Designing an antibody against a BolA family protein

The target is a BolA family transcriptional regulator from Pseudomonadota, possibly a single domain of it, and the binder is an antibody Fv.

Target sequence: MIKVSLQDRIVQGLRDIYTPLFLEVVNDSEQHRGHKGMEGRKMAVGKLETHFTITLVCDAFRNLTRIQRHRHFYDILSKILEKKTYSEIHALSLRLVSPEEFERNL

Starting design: VH: EVKLVESGGGLVQPGGSLKLSCAASGITFNNNFMSWVRQTPEKRLEWVAYIMQNDDDKYYPDTVKGRFTISRDNAKNSLYLQMSSLRSEDTAMYYCARSRPEEPFSFGLDVWGAGTTVTVSS VL: DIQMTQSPSSLSASLGGKVTITCKASQDISNYLAWYQHKPGKGPRLLIQYASKLAPDIPSRFTGSGSGRDYSFSISNLEPEDIAIYYCLQFWDSSTFGGGTQLEIK

Modelled complex:
């Protein structure tokens, strides 16, 4: 049985919920700096899918503040991944923007 | 058992500075979002600062923005509040508190410390 | 900022009775509302989150309800240990507490 990666589950779940104009999910667990928990945790998991950078561009964010966007995003992510799987994520770097904001910041 | 313990409160003159600390135990500190909340002498609760898993995502109300800095050291399971340009209105009991983003709809602050007192007075 | 208007500011009730406290938000907060109990010398204690979800280890005699801008909190079968100040908190955008309600028991 082929197991779907944590990254693939995040991508699929976010596409299903947000119908984004643009979505990028990058696994940067081995490239992170200053996150001290990572050096000691390899033995428990066996795979390094603990740090992600996510850019999500969707219409739903036009009417939300930055705090509202991240709270909604975390509520959705915790539903997509179930509690056990979600707890494997140690850090997220998020860019949650509207299409207009994305176009102006290119 | 989860425990948060604040320290660093005291008496300080207006315009002064103070750094509060919060030591966490019994939690996976890295996964938690952390807040500072204060209770004024009038018994009103006010959110003061909020930080996600790392130092890059910090939020403040306008009343303290530019004067207060929240930070965390995940290796030491510690949360900090650097306060500067203190005013008499900053006199309060300061609490640290946490929320767990991995639980749906659980951004309510579910664990609090007992607080540390800051008095800003001439 | 989202303002929270909590009523009443104080209550007096008999043991075994029931009390109800309300909070009204200045805008729709989509059930992102929690209720806290605060006693002298301790930190606040979470009772209810997401308007009606009972926190772990909290007795079911504490209940919450409401939606949109209008939220209610009730304590049934009042006990002496219920003497405290009660607060609502919106956490839809930033965080804003209600003004608090002091509960006295005769």

The site is a largely helical stretch from Leu64 to Tyr86, together with the nearby loop and strand residues His90 to Leu92. Target residues carry no prefix, while H: and L: mark the antibody's heavy and light chains, each numbered sequentially rather than by an antibody scheme. Every structure and outcome here comes from computation, not from experiment. Each design is made from, and compared with, the best design so far.

1. What does H:Pro101Met + L:Ser94Phe do? Prediction: The pair weakens binding. In the starting design, H:Pro101 in CDR-H3 rests against Tyr74 and Tyr86, and the backbone of L:Ser94 in CDR-L3 hydrogen-bonds to Arg71. The variant cannot be placed reliably, so its contacts are unknown. Either a looser loop or added bulk could be responsible.

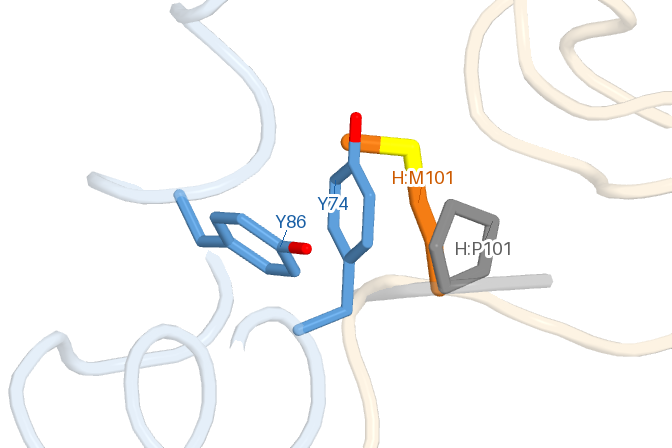
H:Pro101Met beside Tyr74 and Tyr86, with the old side chain gray, the new one orange and target residues blue. Only one of the repeated predictions is pictured each time, with dashes for its possible hydrogen bonds; some don't hold up in repeat predictions, and the text doesn't count them.

2. How does H:Asn31Gln fare? Prediction: Binding is impaired. This CDR-H1 asparagine only grazes Ser87, Ile89 and His90. Glutamine offers the same amide on a longer arm, but the modelled complex is too uncertain to explain the loss.

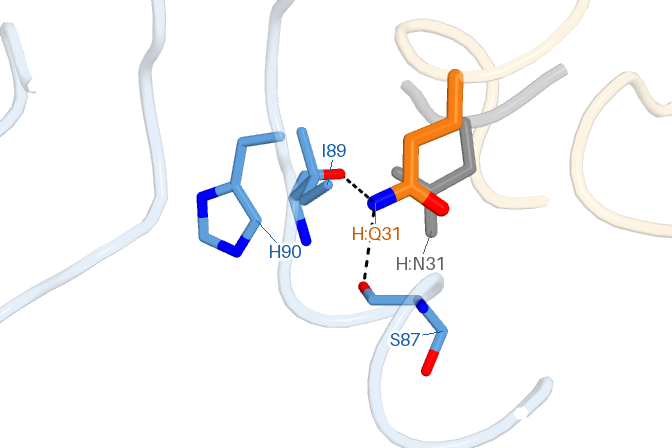
H:Asn31Gln near Ser87, Ile89 and His90.

3. What comes of H:Phe107Gln? Prediction: It boosts binding greatly. The CDR-H3 phenylalanine lies against Arg71, Tyr74 and Asp75. Glutamine still leans on Arg71, and adds hydrogen bonds to that residue's backbone and to Asp75. An amide probably suits this charged patch better than a ring with no polar groups, even though a few contacts elsewhere, including those with Lys79 and Lys83, thin out. The substitution is carried forward.

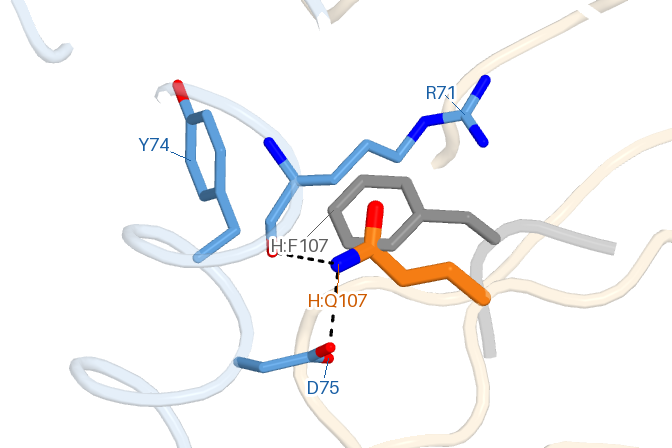
H:Phe107Gln with Arg71, Tyr74 and Asp75.

4. What about H:Tyr50Thr? Prediction: Binding weakens sharply. The CDR-H2 tyrosine only brushes Arg71, whereas threonine touches Ile67 in a shifted pose. H:Phe33 moves from Tyr74 to His70, and H:Tyr59 loses a hydrogen bond to Arg66. The large ring may help position its neighbors despite its slight direct contact.

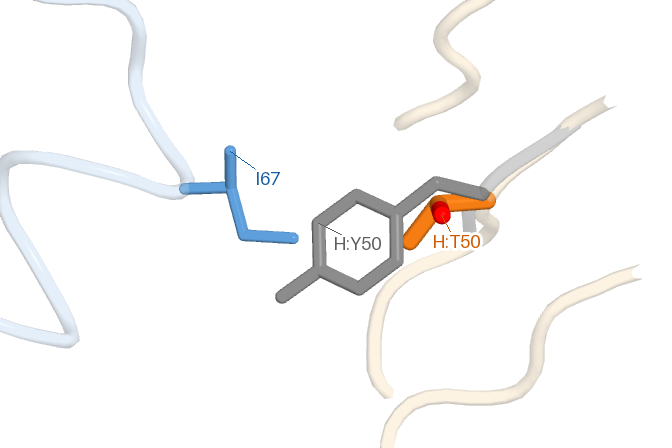
H:Tyr50Thr near Ile67, with the old binder laid onto the new pose.

5. How does H:Met52Phe + H:Pro101Asp affect binding? Prediction: It diminishes binding. In CDR-H2, phenylalanine extends methionine's contact with His70 to Arg66 and Ile67. Aspartate forms a salt bridge with Arg71, but proline's contact with Tyr74 and its backbone hydrogen bond to Ser78 disappear. The new contacts seem not to repay what is lost, though neither substitution can be blamed alone.

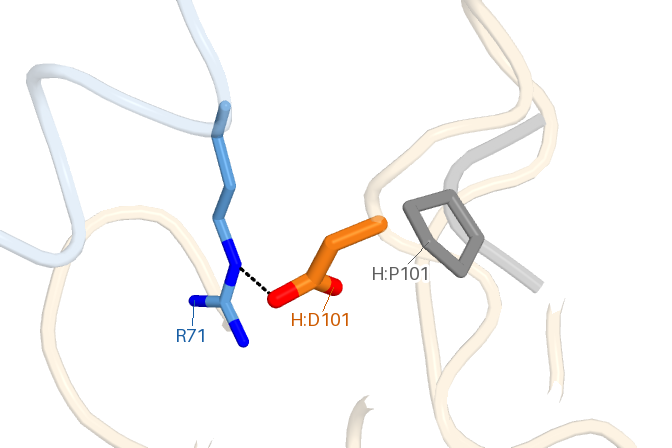
H:Pro101Asp and Arg71, with the old binder laid onto the new pose.

6. What follows from H:Met52Ser + H:Glu102Tyr? Prediction: A large drop in binding. Beforehand, H:Met52 touches His70, and H:Glu102 in CDR-H3 lies against Lys83 and Tyr86. No dependable pose emerges afterwards. Serine offers less surface for packing, and tyrosine removes a negative charge near a lysine, so either might contribute.

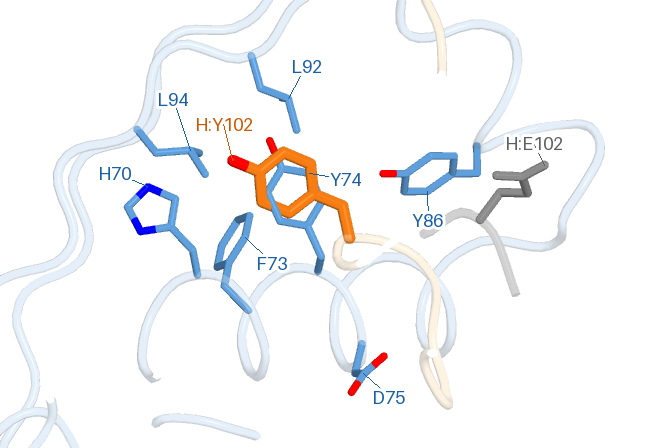
H:Glu102Tyr laid onto the earlier design's pose, among residues including His70, Tyr74 and Tyr86.

7. What is the effect of H:Asn31Asp + L:Trp92Glu? Prediction: Binding is severely impaired. Aspartate makes no lasting contact where asparagine skimmed Ser87 and Ile89. In CDR-L3, glutamate hydrogen-bonds to Gln68 and His72 and still touches Gln68, but gives up tryptophan's contact with Leu64. Losing that broad nonpolar surface is a plausible cause, although the pairing leaves this open.

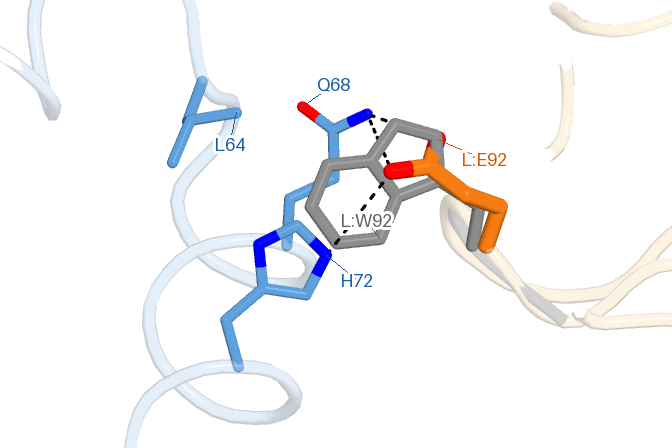
L:Trp92Glu with Leu64, Gln68 and His72.

8. How does H:Asn31Val + H:Tyr50Ser + L:Ser95Arg turn out? Prediction: The trio greatly diminishes binding. All three original residues make only glancing contacts, H:Asn31 with Ser87 and Ile89, the other two with Arg71. The variant's placement is uncertain. Shrinking H:Tyr50 echoes design 4, and a new arginine near Arg71 could be repelled, but both explanations are conjecture.

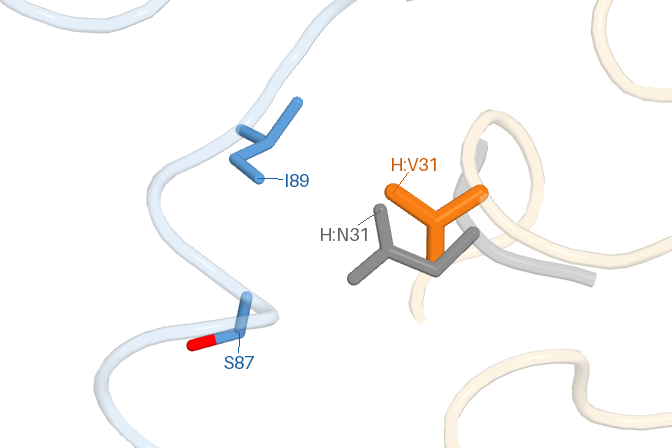
H:Asn31Val laid onto the earlier design's pose, near Ser87 and Ile89.

9. What does H:Asn31Gln + L:Ser95Pro bring? Prediction: Binding strengthens. Glutamine reaches the backbone of Ser87 and Ile89 and hydrogen-bonds to both, where asparagine hardly made contact. Proline drops serine's faint touch on Arg71 but may stiffen CDR-L3, where L:Trp92 now meets Arg71 and L:Asp93 hydrogen-bonds to Gln68. The same glutamine alone is predicted to impair the starting design, so context appears to matter and the credit cannot be divided. Both substitutions are kept.

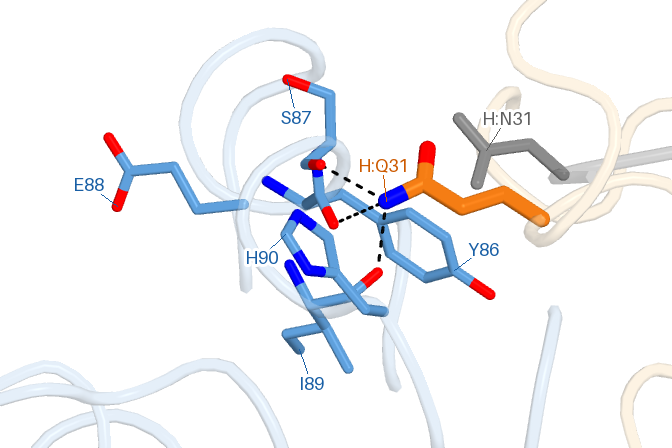
H:Asn31Gln beside the stretch from Tyr86 to His90.

10. What happens with L:Tyr32Phe + L:Ser94Glu? Prediction: Binding falls steeply. In CDR-L1, phenylalanine keeps the ring against Arg71 and Asp75 but lacks the hydroxyl that bonds to Asp75. Glutamate presses on Ile67, which serine scarcely reached, and the H:Phe105 backbone also loses its bond to Asp75. A charge against nonpolar Ile67 may be costly, but the two effects are not separated.

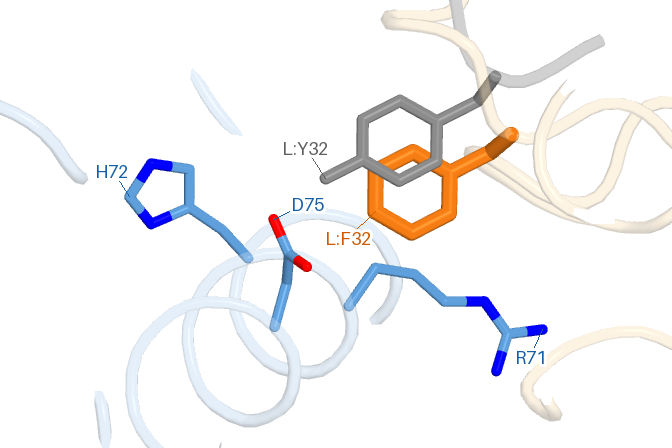
L:Tyr32Phe with Arg71, His72 and Asp75.

11. Where does H:Arg100Ser lead? Prediction: It weakens binding considerably. This CDR-H3 arginine sits near the like-charged Lys83, and serine makes no regular target contact. Removing that repulsion does not by itself explain the result. The arginine may support the surrounding loops, since H:Gln31 loses its bond to Ser87, H:Tyr50 its bond to Arg71, and H:Glu102 its contact with Tyr86.

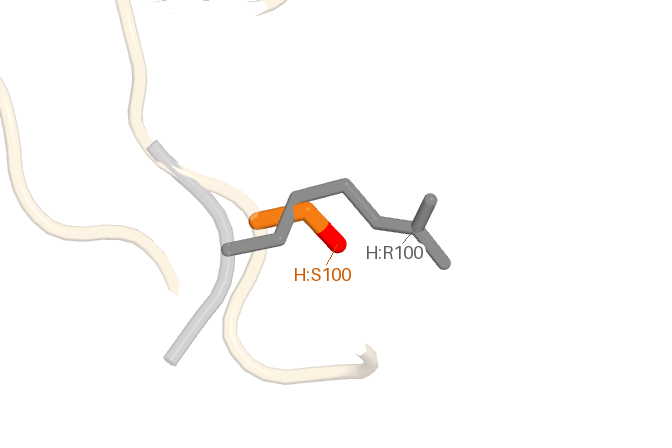
H:Arg100Ser, with the old binder laid onto the new pose and no target residue close enough to draw.

12. How does H:Asn30His + H:Tyr50Thr + H:Tyr59Arg compare? Prediction: It impairs binding heavily. All three replaced residues form hydrogen bonds: H:Asn30 to the His90 backbone, H:Tyr50 to Arg71, and H:Tyr59 to Arg66, while also lying against Arg66 and Ile67. The new contacts cannot be read with confidence. H:Tyr50Thr alone is predicted to be harmful in design 4, and an arginine facing Arg66 may add to the cost.

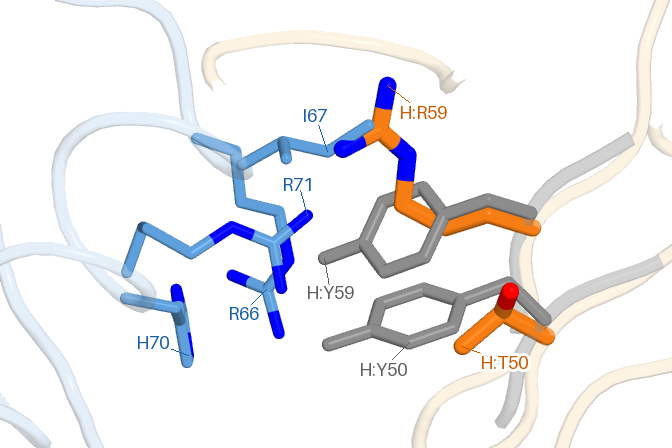
H:Tyr59Arg and H:Tyr50Thr laid onto the earlier design's pose, near Arg66, Ile67, His70 and Arg71.

13. What does H:Asn30Ser do on its own? Prediction: Binding is essentially unchanged. The shorter serine gives up the CDR-H1 hydrogen bond to the His90 backbone and finds no replacement, suggesting that this bond contributes little. The best design so far keeps asparagine.

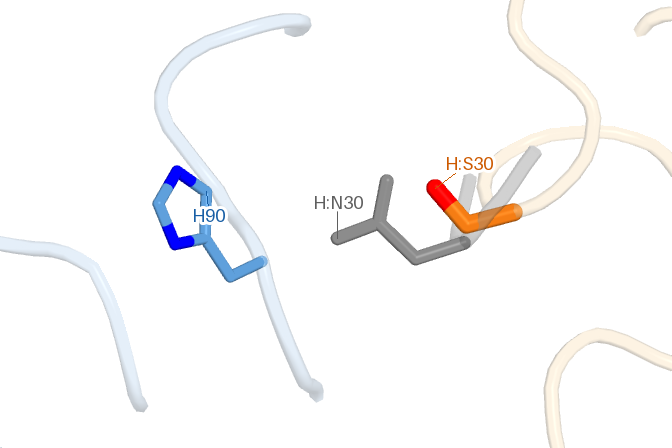
H:Asn30Ser near His90.

14. What results from H:Met34Ser + L:Tyr32Phe + L:Phe91Tyr? Prediction: Together they improve binding. Neither residue at H:34 in CDR-H1 keeps contact with the target. L:Phe32 stays against Arg71 and Asp75 without the hydrogen bond, and L:Tyr91 in CDR-L3 retains the backbone bond to Arg71 but no longer packs against it. The pose shifts, bringing H:Tyr50 and H:Met52 onto Ile67 and H:Gln107 onto Tyr74, while H:Gln31 and H:Tyr59 lose their hydrogen bonds. The new packing may explain the gain, which cannot be assigned to one substitution. Evidently the L:Tyr32 hydroxyl is dispensable in this setting. All three are carried forward.

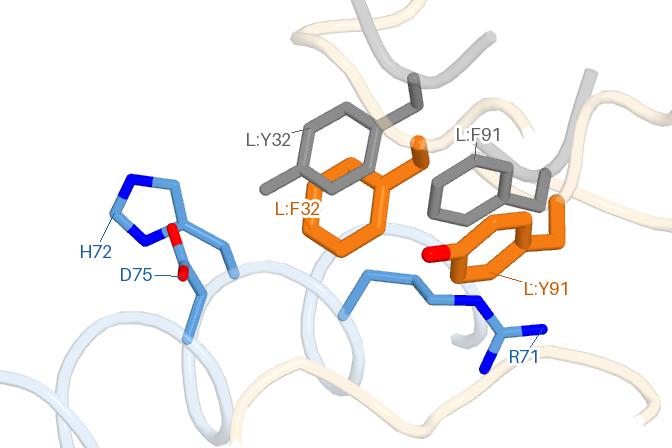
L:Tyr32Phe and L:Phe91Tyr with Arg71, His72 and Asp75.

15. What about reverting with H:Gln31Asn? Prediction: Binding stays about level. Both amides rest against Ala91, so glutamine's extra reach seems unimportant in this pose. Glutamine remains in the best design so far.

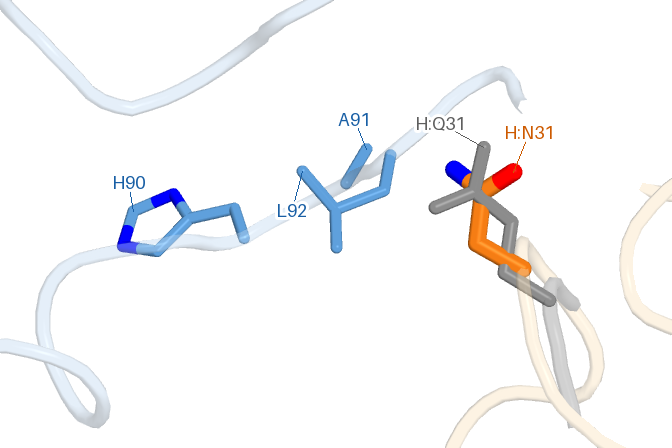
H:Gln31Asn beside His90, Ala91 and Leu92.

16. How does L:Trp92Asn fare? Prediction: It diminishes binding markedly. Tryptophan spans Leu64, Gln68 and Arg71, whereas asparagine offers just a hydrogen bond to Gln68, and L:Asp93 loses its own bond to that residue. As design 7 also suggests, polar contacts appear to be a poor exchange for the large ring here.

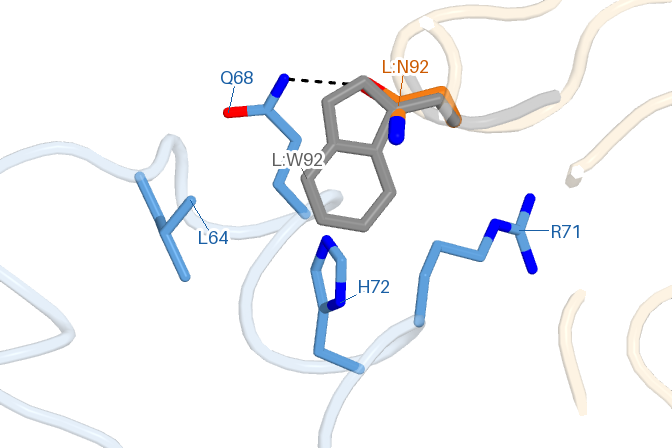
L:Trp92Asn with Leu64, Gln68, Arg71 and His72.

The overall best is design 14, which carries H:Asn31Gln + H:Met34Ser + H:Phe107Gln + L:Tyr32Phe + L:Phe91Tyr + L:Ser95Pro. It is predicted to bind far more strongly than the starting design, and its interface is modelled with confidence.

Final design: VH: EVKLVESGGGLVQPGGSLKLSCAASGITFNQNFSSWVRQTPEKRLEWVAYIMQNDDDKYYPDTVKGRFTISRDNAKNSLYLQMSSLRSEDTAMYYCARSRPEEPFSQGLDVWGAGTTVTVSS VL: DIQMTQSPSSLSASLGGKVTITCKASQDISNFLAWYQHKPGKGPRLLIQYASKLAPDIPSRFTGSGSGRDYSFSISNLEPEDIAIYYCLQYWDSPTFGGGTQLEIK

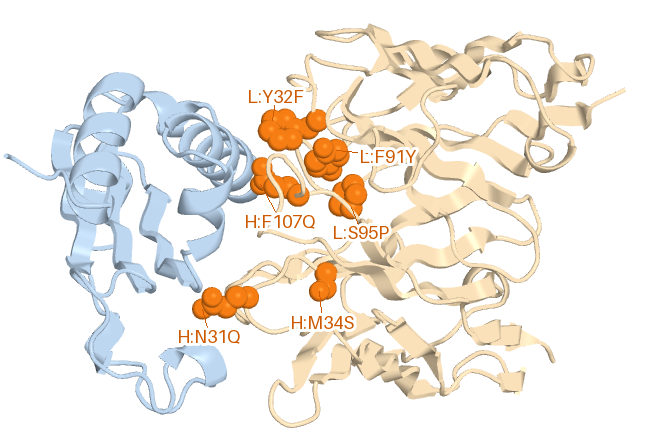
The final complex, with the target pale blue, the binder pale orange and the side chains that differ from the start as orange spheres.

What does this target want from a binder? The predictions favor a mix of polar groups and broad side chains around Arg71. The clearest single-substitution evidence supports an amide at H:107, bonding to the Arg71 backbone; tryptophan at L:92, covering Leu64, Gln68 and Arg71; tyrosine at H:50, which ends up touching Ile67 and bonding to Arg71; and arginine at H:100, probably as structural support.

In the final model, H:Phe33, H:Met52 and H:Tyr59 supply further packing across Ile67, His70 and Tyr74, while L:Phe32 lies against Arg71 and Asp75. Polar partners complete the interface: H:Asp57 for Arg66, H:Gln53 for Tyr74, L:Tyr50 for Asp75, and L:Asp93 for Thr65 and Gln68. None of these is tested alone. H:30 tolerates serine, and H:31 accepts either amide in the final pose.

The predictions argue against shrinking H:Tyr50, trading L:Trp92 for a smaller polar residue, or replacing H:Arg100 with serine merely to relieve a like-charge contact. More tentatively, because these changes come only in combinations, they disfavor replacing H:Pro101 or H:Met52 and putting glutamate or phenylalanine at L:94.